The target is a type II toxin-antitoxin system PemK/MazF family toxin from Fibrella.

Target sequence: MRHRRRRLPARSALPPHLSSVAEPLQEGDIAIGFIQQSDGSHKRRPVLLLRQMPVGPSIWHGDFLVCGISTQLRQAVAGFDEVLQPTAENQLRATSVVRLSNLITLPDTDIGRTIGFISSALHADLLQRLVRYLTAT

Starting minibinder: NEEERRRDKAFREFLRQLKKKLSKILKKFEELLAQGSDDDDYEFVLEIFERKIKIFKEYIKKAGFTEEEAKYLQSYMKDTKNEVDAIIDSRR

Predicted starting complex, target first:
């Protein structure tokens, strides 16, 4: 498959520790994750990079907490998941659901290049939804 | 002296982490070969590998390693690339 990425829109400044190296993965990015299945095979699936895990020197520790992105809109949990329309920023090809309950940790060696991103405001909102859910009494 | 010991420790730690990261990527290529994965999976993992190599090369340029240390690190990455190329060639 010879698919070229479209030009990414402008966004906030890169994290300082990575500002002078190749285009790094950032929180709020949409990328393709290489997700191992139970039979040992892999599937390439879009994921939202929610948080970078806090470990040692950042050049070596690129693990991310991510969640899946699916075009199966019936999977959306109303009031929790986010349904996104395609935009210039997110580069989605179809209406998609960001499945906040579909959380996994991926090392950066399983995450492809950024293909798009969500706004800082939406990113912060999604994190707040997760915090509220995880801490609900 | 203390400064030489600090630089030696920094180099050894970088090398340790470099080996760990590259070994993980190499293992993934080995898994692709064992599973008979399609070319799109190989291209995906290769893109990740190339991005990581680019990041490591840029870091090495700015890290203050000696010429001998930098040459060793570059040789290790080149050897890893040769192993990756061999795996990719063997799928045919």
């Amino acid at each position: 498959m010879r698919h070229r990425r479209r030009r990414l829109p402008a966004r906030s400044a890169l994290p300082p520790h990575l500002s002078s190296v190749a285009e790094p993965l950032q929180e709020g990015d949409i990328a393709i994750g290489f997700i191992q299945q139970s039979d040992g095979s892999h599937k390439r699936r879009p994921v939202l990079l929610l948080r970078q895990m806090p470990v040692g020197p950042s050049i070596w520790h690129g693990d991310f907490l991510v969640c899946g992105i699916s075009t199966q809109l019936r999977q959306a949990v109303a009031g929790f998941d986010e349904v996104l329309q395609p935009t210039a920023e997110n580069q989605l090809r179809a209406t998609s659901v960001v499945r906040l309950s579909n959380l996994i940790t991926l090392p950066d060696t399983d995450i492809g290049r950024t293909i798009g991103f969500i706004s800082s405001a939406l990113h912060a909102d999604l994190l707040q939804r997760l915090v509220r859910y995880l801490t609900a009494t | 002296n203390e400064e030489e010991r600090r630089r030696d420790k920094a180099f050894r730690e970088f090398l340790r982490q470099l080996k760990k990261k590259l070994s993980k990527i190499l293992k993934k290529f080995e898994e692709l070969l064992a599973q008979g994965s399609d070319d799109d999976d190989y291209e995906f993992v290769l893109e990740i590998f190339e991005r990581k190599i680019k990041i490591f090369k840029e870091y090495i340029k700015k890290a203050g390693f000696t010429e001998e240390e930098a040459k060793y690190l570059q040789s290790y990455m080149k050897d890893t690339k040769n192993e990756v190329d061999a795996i990719i060639d063997s799928r045919r």

Every structure and outcome here was computed, and none has been checked by experiment.

The first design changed the binder's Lys52 to His. The lysine, on helix 2, lay against the target's Asp108 and formed a salt bridge with it. Owing to this edit, the predicted complex strengthened, and the design became the incumbent. His52 hydrogen-bonded to Asp108 and rested on both it and the target's Thr109, while the binder's Arg51 gained a hydrogen bond to the Asp108 backbone. A compact polar ring may fit this loop better than a long, flexible lysine.

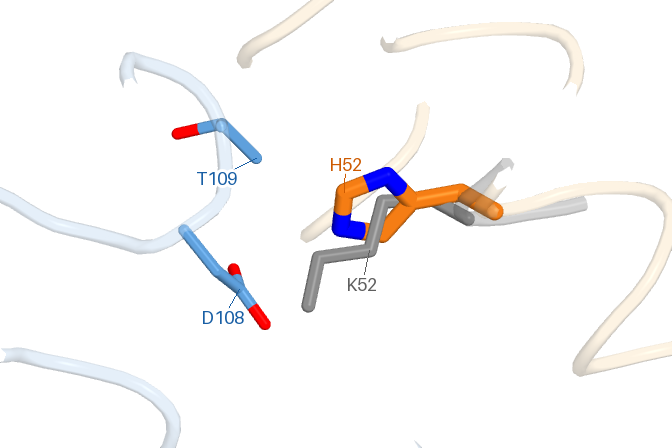
Lys52 to His beside the target's Asp108 and Thr109, with the old side chain gray, the new one orange and target residues blue. Here and below, any dashes link polar atoms that lie close in one sampled model; only those that persist from model to model count as bonds in the text.

Next came Lys21 to Leu, Glu31 to Pro and Arg51 to Ala. On helix 1, Lys21 had paired with the target's Asp108 and Glu31 had grazed its His42; on helix 2, Arg51 had hydrogen-bonded to the target backbone at Asp108, Ile111 and Gly112. Against the target, these edits made for a far worse predicted binder. The binder shifted position, Leu21 lay on the target's Trp60, and the other two new residues had no lasting contact. Lost polar anchors and a proline inside a helix are both plausible causes.

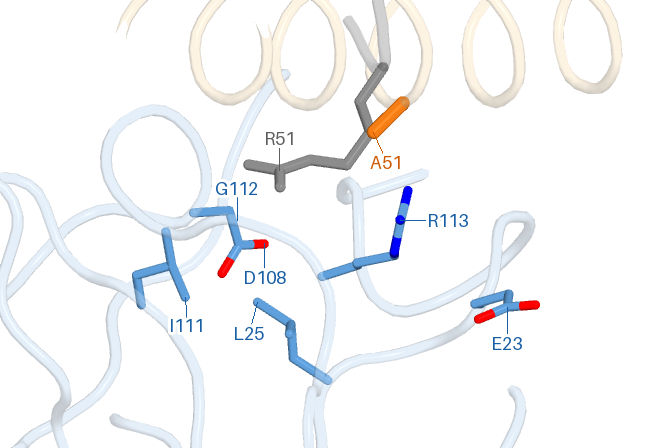
Arg51 to Ala, with the target's Asp108, Ile111, Gly112 and Arg113.

Another design combined Gln17 to Tyr, Ile25 to Thr and Val45 to Phe. Gln17 had touched the target's Ser58 and Trp60, Ile25 its Thr109, and Val45 its Phe34. The binder with these edits roughly matched the incumbent in the prediction and was not kept. Tyr17 stayed on Trp60 and hydrogen-bonded to the target's His61 backbone, and Phe45 reached its Asp110. However, Thr25 only brushed Thr109, and the binder's Leu32 and Asp41 left Phe34, so gains and losses may have cancelled.

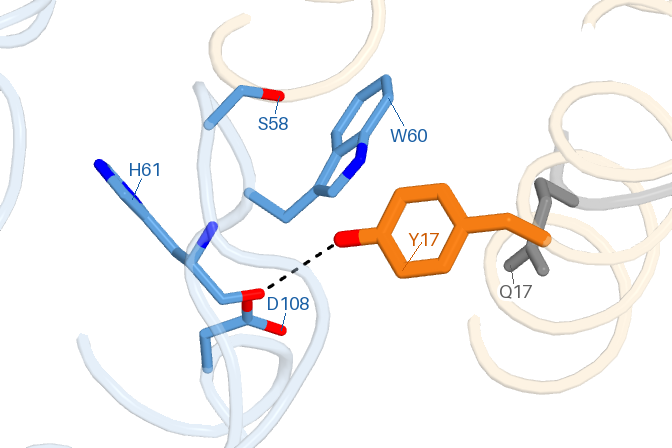
Gln17 to Tyr, with the target's Ser58, Trp60 and His61.

Three edits then fell on helix 2: Ile48 to Phe, Phe56 to Asn and Tyr59 to Lys. Ile48 had sat against the target's loop from Thr109 to Gly112, Phe56 against its Trp60, and Tyr59 against its Leu18 and Ile59. With these swapped in, the binder ended up far weaker by prediction. It could not be placed reliably, so there were no new contacts to read. The larger ring at 48 may have crowded the loop, or the two polar replacements may have removed needed hydrophobic surface.

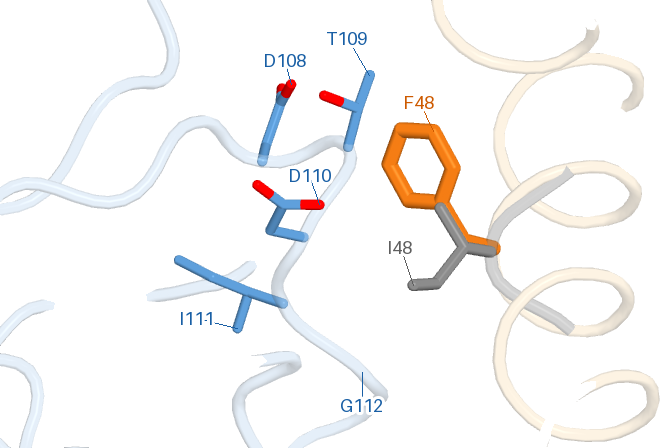
Ile48 to Phe, laid onto the earlier design's pose, with target residues Asp108 through Gly112.

On helix 1, the next edits were Gln17 to His, Lys24 to Arg and Gln35 to His. Gln17 had hydrogen-bonded to the target's Ser58 and leaned on its Trp60, Lys24 had skimmed its Thr109, and Gln35 had bonded to its Gly40 backbone. Owing to these edits, the modelled complex grew stronger, and all three were carried forward. The binder's His17 both lay on Trp60 and hydrogen-bonded to its backbone, Arg24 settled onto Thr109, and His35 rested on Gly40. Flat polar groups can pack as well as bond, which may have helped, though no edit could be credited alone.

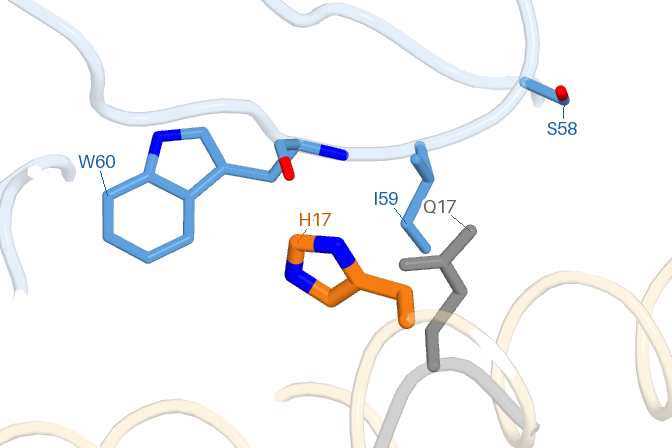
Gln17 to His, with the target's Ser58, Ile59 and Trp60.

A single edit followed, Phe14 to Tyr, at a helix 1 position that had touched the target's Ile59. It made for an essentially unchanged predicted binder, and the incumbent stayed. The tyrosine lay against the target's Trp60 instead, and its hydroxyl apparently added nothing.

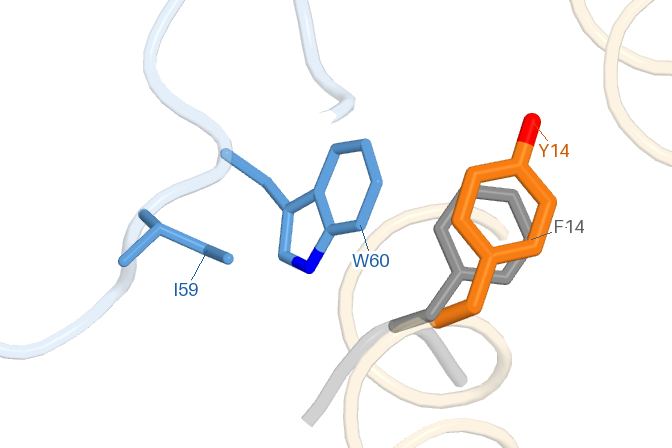
Phe14 to Tyr, with the target's Ile59 and Trp60.

The next design carried Lys28 to Leu, Glu31 to Asn, Ser37 to Gln and Tyr59 to Phe. Lys28 had touched the target's Phe34 and paired with its Asp110, Glu31 had met its His42, and Tyr59 its Leu18, Val21 and Ile59. Ser37, in the loop after helix 1, had no regular partner. This binder was predicted to outbind the incumbent and replaced it. Leu28 and Asn31 both lay on His42, while Gln37 reached the target's Ser41 and hydrogen-bonded to the His42 backbone. Phe59 moved onto the target's His17 and Trp60. Fuller coverage of the strand around His42 may have outweighed the lost salt bridge, but the four edits were not separated.

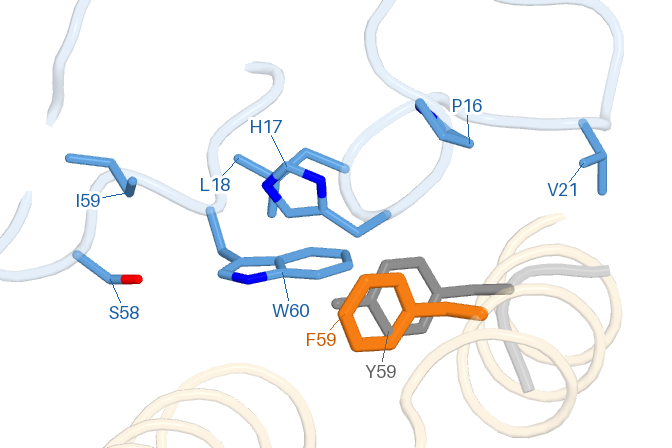
Tyr59 to Phe, with the target's His17, Leu18, Val21, Ile59 and Trp60.

Then came His35 to Asn, Asp41 to Gly and Phe44 to Leu. His35 had contacted the target from Asp39 to Ser41. On helix 2, Asp41 had touched the target's Phe34 and paired with its Arg44, while Phe44 had spanned both of those plus Ile32 and Gly112. Swapping these in left a weaker predicted binder. Asn35 kept only Ser41, Gly41 lost the salt bridge, and Leu44 held Ile32 and Phe34 but traded its other partners for the target's Arg113. The smaller side chains probably covered this surface less well, and glycine may have loosened the helix.

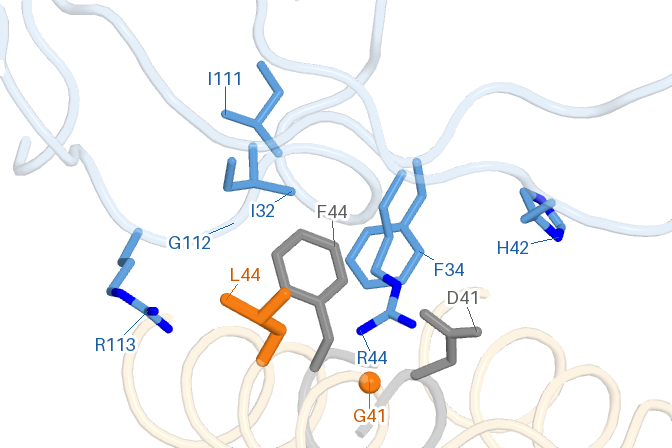
Phe44 to Leu and Asp41 to Gly, with the target's Ile32, Phe34, Arg44, Gly112 and Arg113.

Leu46 to Lys altered a helix 2 residue with no consistent target contact. With this edit, the predicted complex held about as before, and the incumbent remained. The lysine found no partner either, as expected for a position outside the interface.

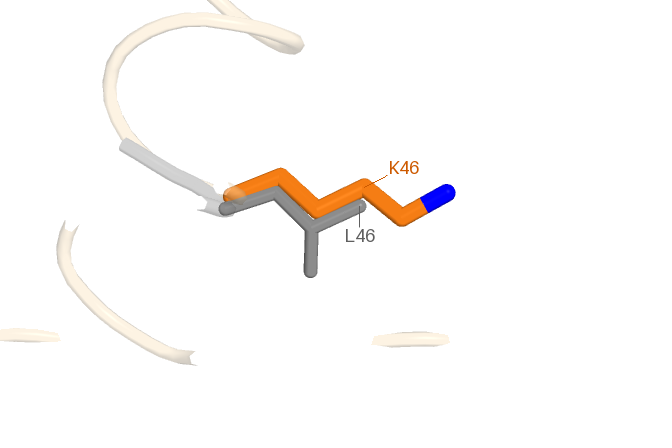
Leu46 to Lys, with no target residue close enough to be drawn.

Phe14 to Tyr returned alongside Ser23 to Gly and Gly36 to Lys. Phe14 now lay on the target's Trp60, while Ser23 in helix 1 and Gly36 in the following loop made no sustained contact. Against the target, the edits gave a binder predicted to be no better or worse. Tyr14 kept Trp60 and the other two stayed unengaged, so the interface had little reason to change.

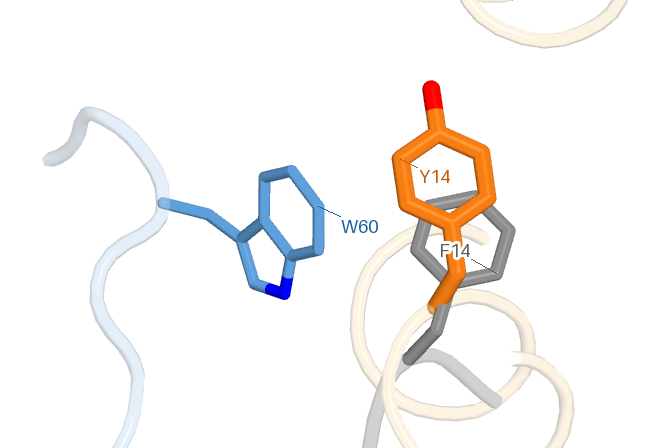
Phe14 to Tyr, with the target's Trp60.

The following design had Arg16 to Tyr, Leu28 to Phe, Arg51 to Met and Phe59 to Asp. Arg16 had been clear of the target. Leu28 had touched the target's His42, Arg51 its Asp108 and Ile111 backbone, and Phe59 its His17 and Trp60. The binder with these edits fell far below the incumbent in predicted binding. Tyr16 remained free and Phe28 added the target's Phe34 and Asp110, but Met51 made only glancing contact and Asp59 nothing stable. Methionine cannot supply arginine's hydrogen bonds, and a carboxylate is a poor substitute for a ring against tryptophan, so either loss could have mattered.

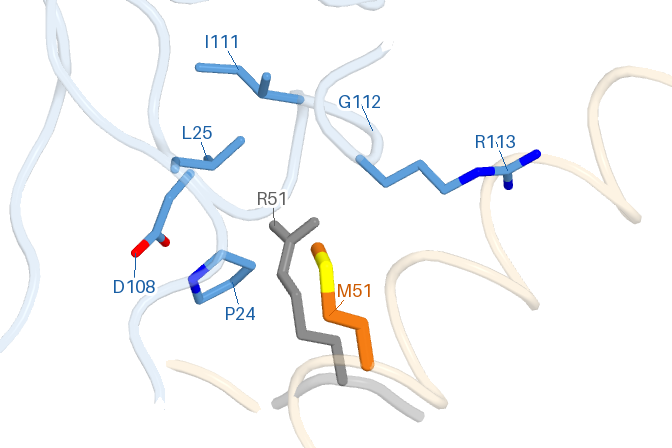
Arg51 to Met, with the target's Asp108, Ile111, Gly112 and Arg113.

Leu28 to Pro was tested alone, replacing the helix 1 leucine that lay on the target's His42. With proline swapped in, the binder came out far weaker in the model. Its position shifted and Pro28 merely grazed the target's Thr109 and Asp110. Arg24 left Thr109 to pair with the target's Asp63, and Phe59 lost the target's Trp60. Proline lacks the backbone NH that a helix needs, and a distorted helix would explain such distant effects.

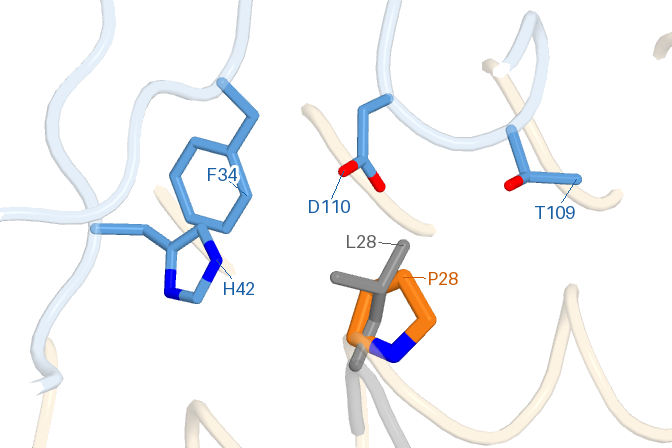
Leu28 to Pro, with the target's Phe34, His42, Thr109 and Asp110.

Another design joined Phe14 to Tyr with Tyr72 to Lys and Glu83 to Gln. Phe14 had rested on the target's Trp60, and the other two sat on helix 3 without target partners. The computed complex stayed about as strong under these edits, which were not adopted. Tyr14 again met Trp60 and neither helix 3 replacement engaged, suggesting that either ring served at 14.

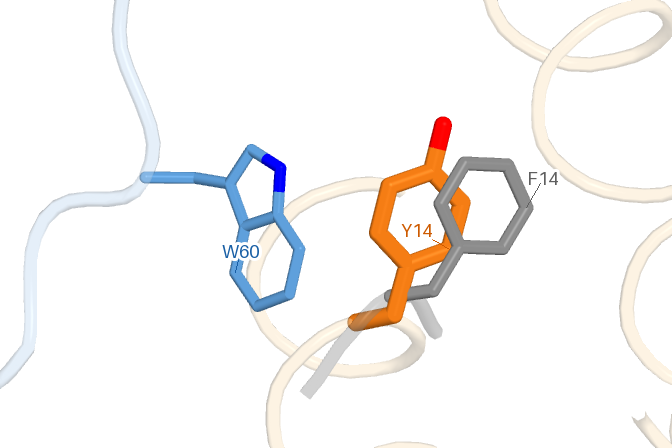
Phe14 to Tyr, beside the target's Trp60.

Helix 2 then took Phe44 to Ile, Arg51 to His and Ile55 to Leu. Phe44 had covered the target's Ile32, Phe34, Arg44 and Gly112, Arg51 had bonded to its Asp108 and Ile111 backbone, and Ile55 had brushed its Ala22. These edits made for a much worse predicted binder. Ile44 retained only Phe34, His51 and Leu55 had no dependable contact, and His52 lost its hydrogen bond to Asp108. The replacements at 44 and 51 probably lacked the breadth and reach of the originals.

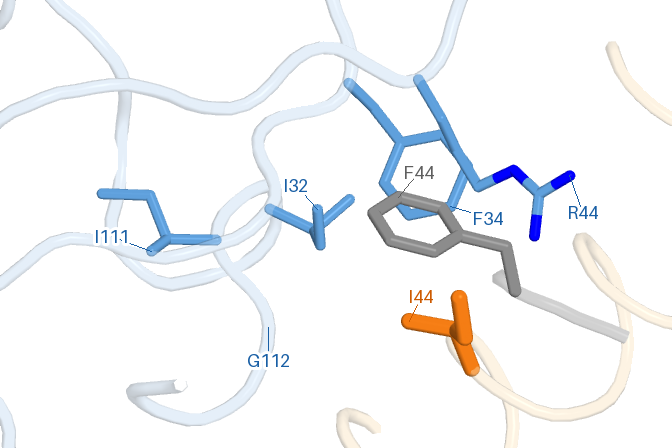
Phe44 to Ile, with the target's Ile32, Phe34, Arg44 and Gly112.

Glu47 to Phe replaced a helix 2 residue that had formed a salt bridge with the target's Arg113. The binder with this edit was predicted to match the incumbent, which stayed. The ring lay against the target's Gly112 and Arg113, so packing apparently made up for the charge pair.

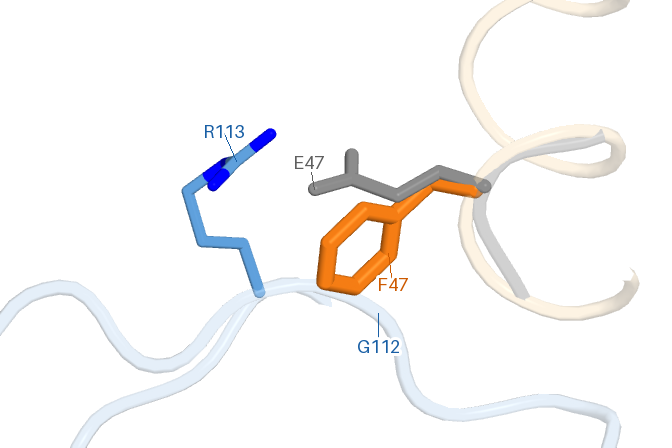
Glu47 to Phe, with the target's Gly112 and Arg113.

Asp40 to Glu lengthened a helix 2 side chain that had only just reached the target's Arg44. Once it was swapped in, the binder was expected to bind much like the incumbent, and the edit was dropped. Glu40 did form a salt bridge with Arg44. That arginine already paired with the binder's Asp41, so a second partner may have offered little.

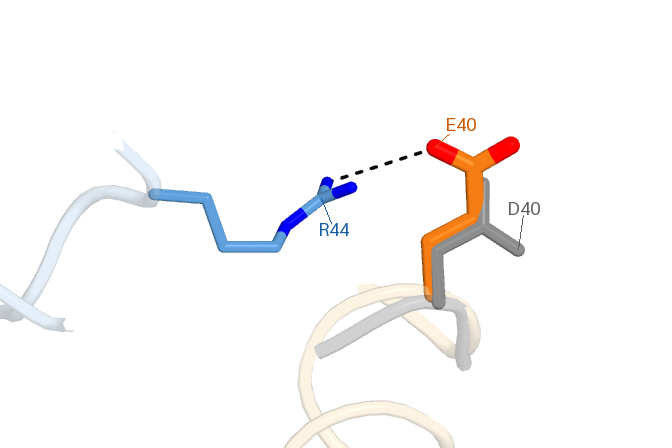
Asp40 to Glu, with the target's Arg44.

A further design combined Asp38 to Glu, Asp41 to Ser, Arg51 to Ile and Phe59 to Leu. The loop residue Asp38 had skimmed the target's Arg44, and Asp41 had paired with it while touching its Phe34. Arg51 had bonded to the target's Asp108 and Ile111 backbone, and Phe59 had met its His17 and Trp60. Owing to these edits, the predicted complex weakened. Glu38 took over the salt bridge, Ser41 kept only Phe34, and Leu59 only Trp60. Ile51 lay on the target's Arg113 without the backbone bonds, a likely contributor to the decline.

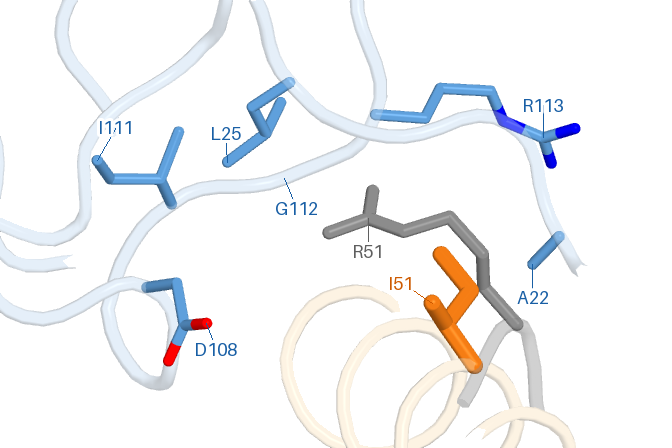
Arg51 to Ile, with the target's Asp108, Ile111, Gly112 and Arg113.

The best design overall was therefore the one that introduced Leu28, Asn31, Gln37 and Phe59, on top of the earlier His52, His17, Arg24 and His35. It was predicted to bind far better than the starting design, with a confidently modelled interface.

Final sequence: NEEERRRDKAFREFLRHLKKKLSRILKLFENLLAHGQDDDDYEFVLEIFERHIKIFKEFIKKAGFTEEEAKYLQSYMKDTKNEVDAIIDSRR

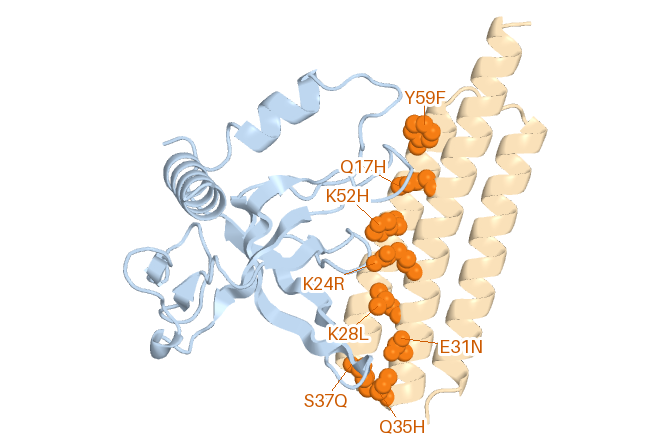
The whole final complex, with the target pale blue, the binder pale orange and the side chains that differ from the start as orange spheres.

For this target, the predictions favor a binder that grips the loop from Asp108 to Gly112 with His52, Arg51 and Ile48, supported by Lys21, Arg24 and Ile25. Histidine at 52 was the only improvement isolated to one edit. Every design that replaced Arg51 fared worse, although each carried other edits too.

Around the target's Ile32, Phe34 and Arg44, the predictions favor a broad aromatic residue at binder position 44, nonpolar neighbours at 32 and 45, and an acid at 41. The target's stretch from Asp39 to His42 suited leucine at 28 and polar side chains at 31, 35 and 37, while its Trp60 suited rings at binder positions 14, 17 and 59.

The things to avoid are proline within helix 1 and, on the evidence of combined edits, smaller residues at 41 and 44 or a charge at 59. Adding a salt bridge at 40, exchanging one for a ring at 47, or editing only positions away from the target brought no predicted gain.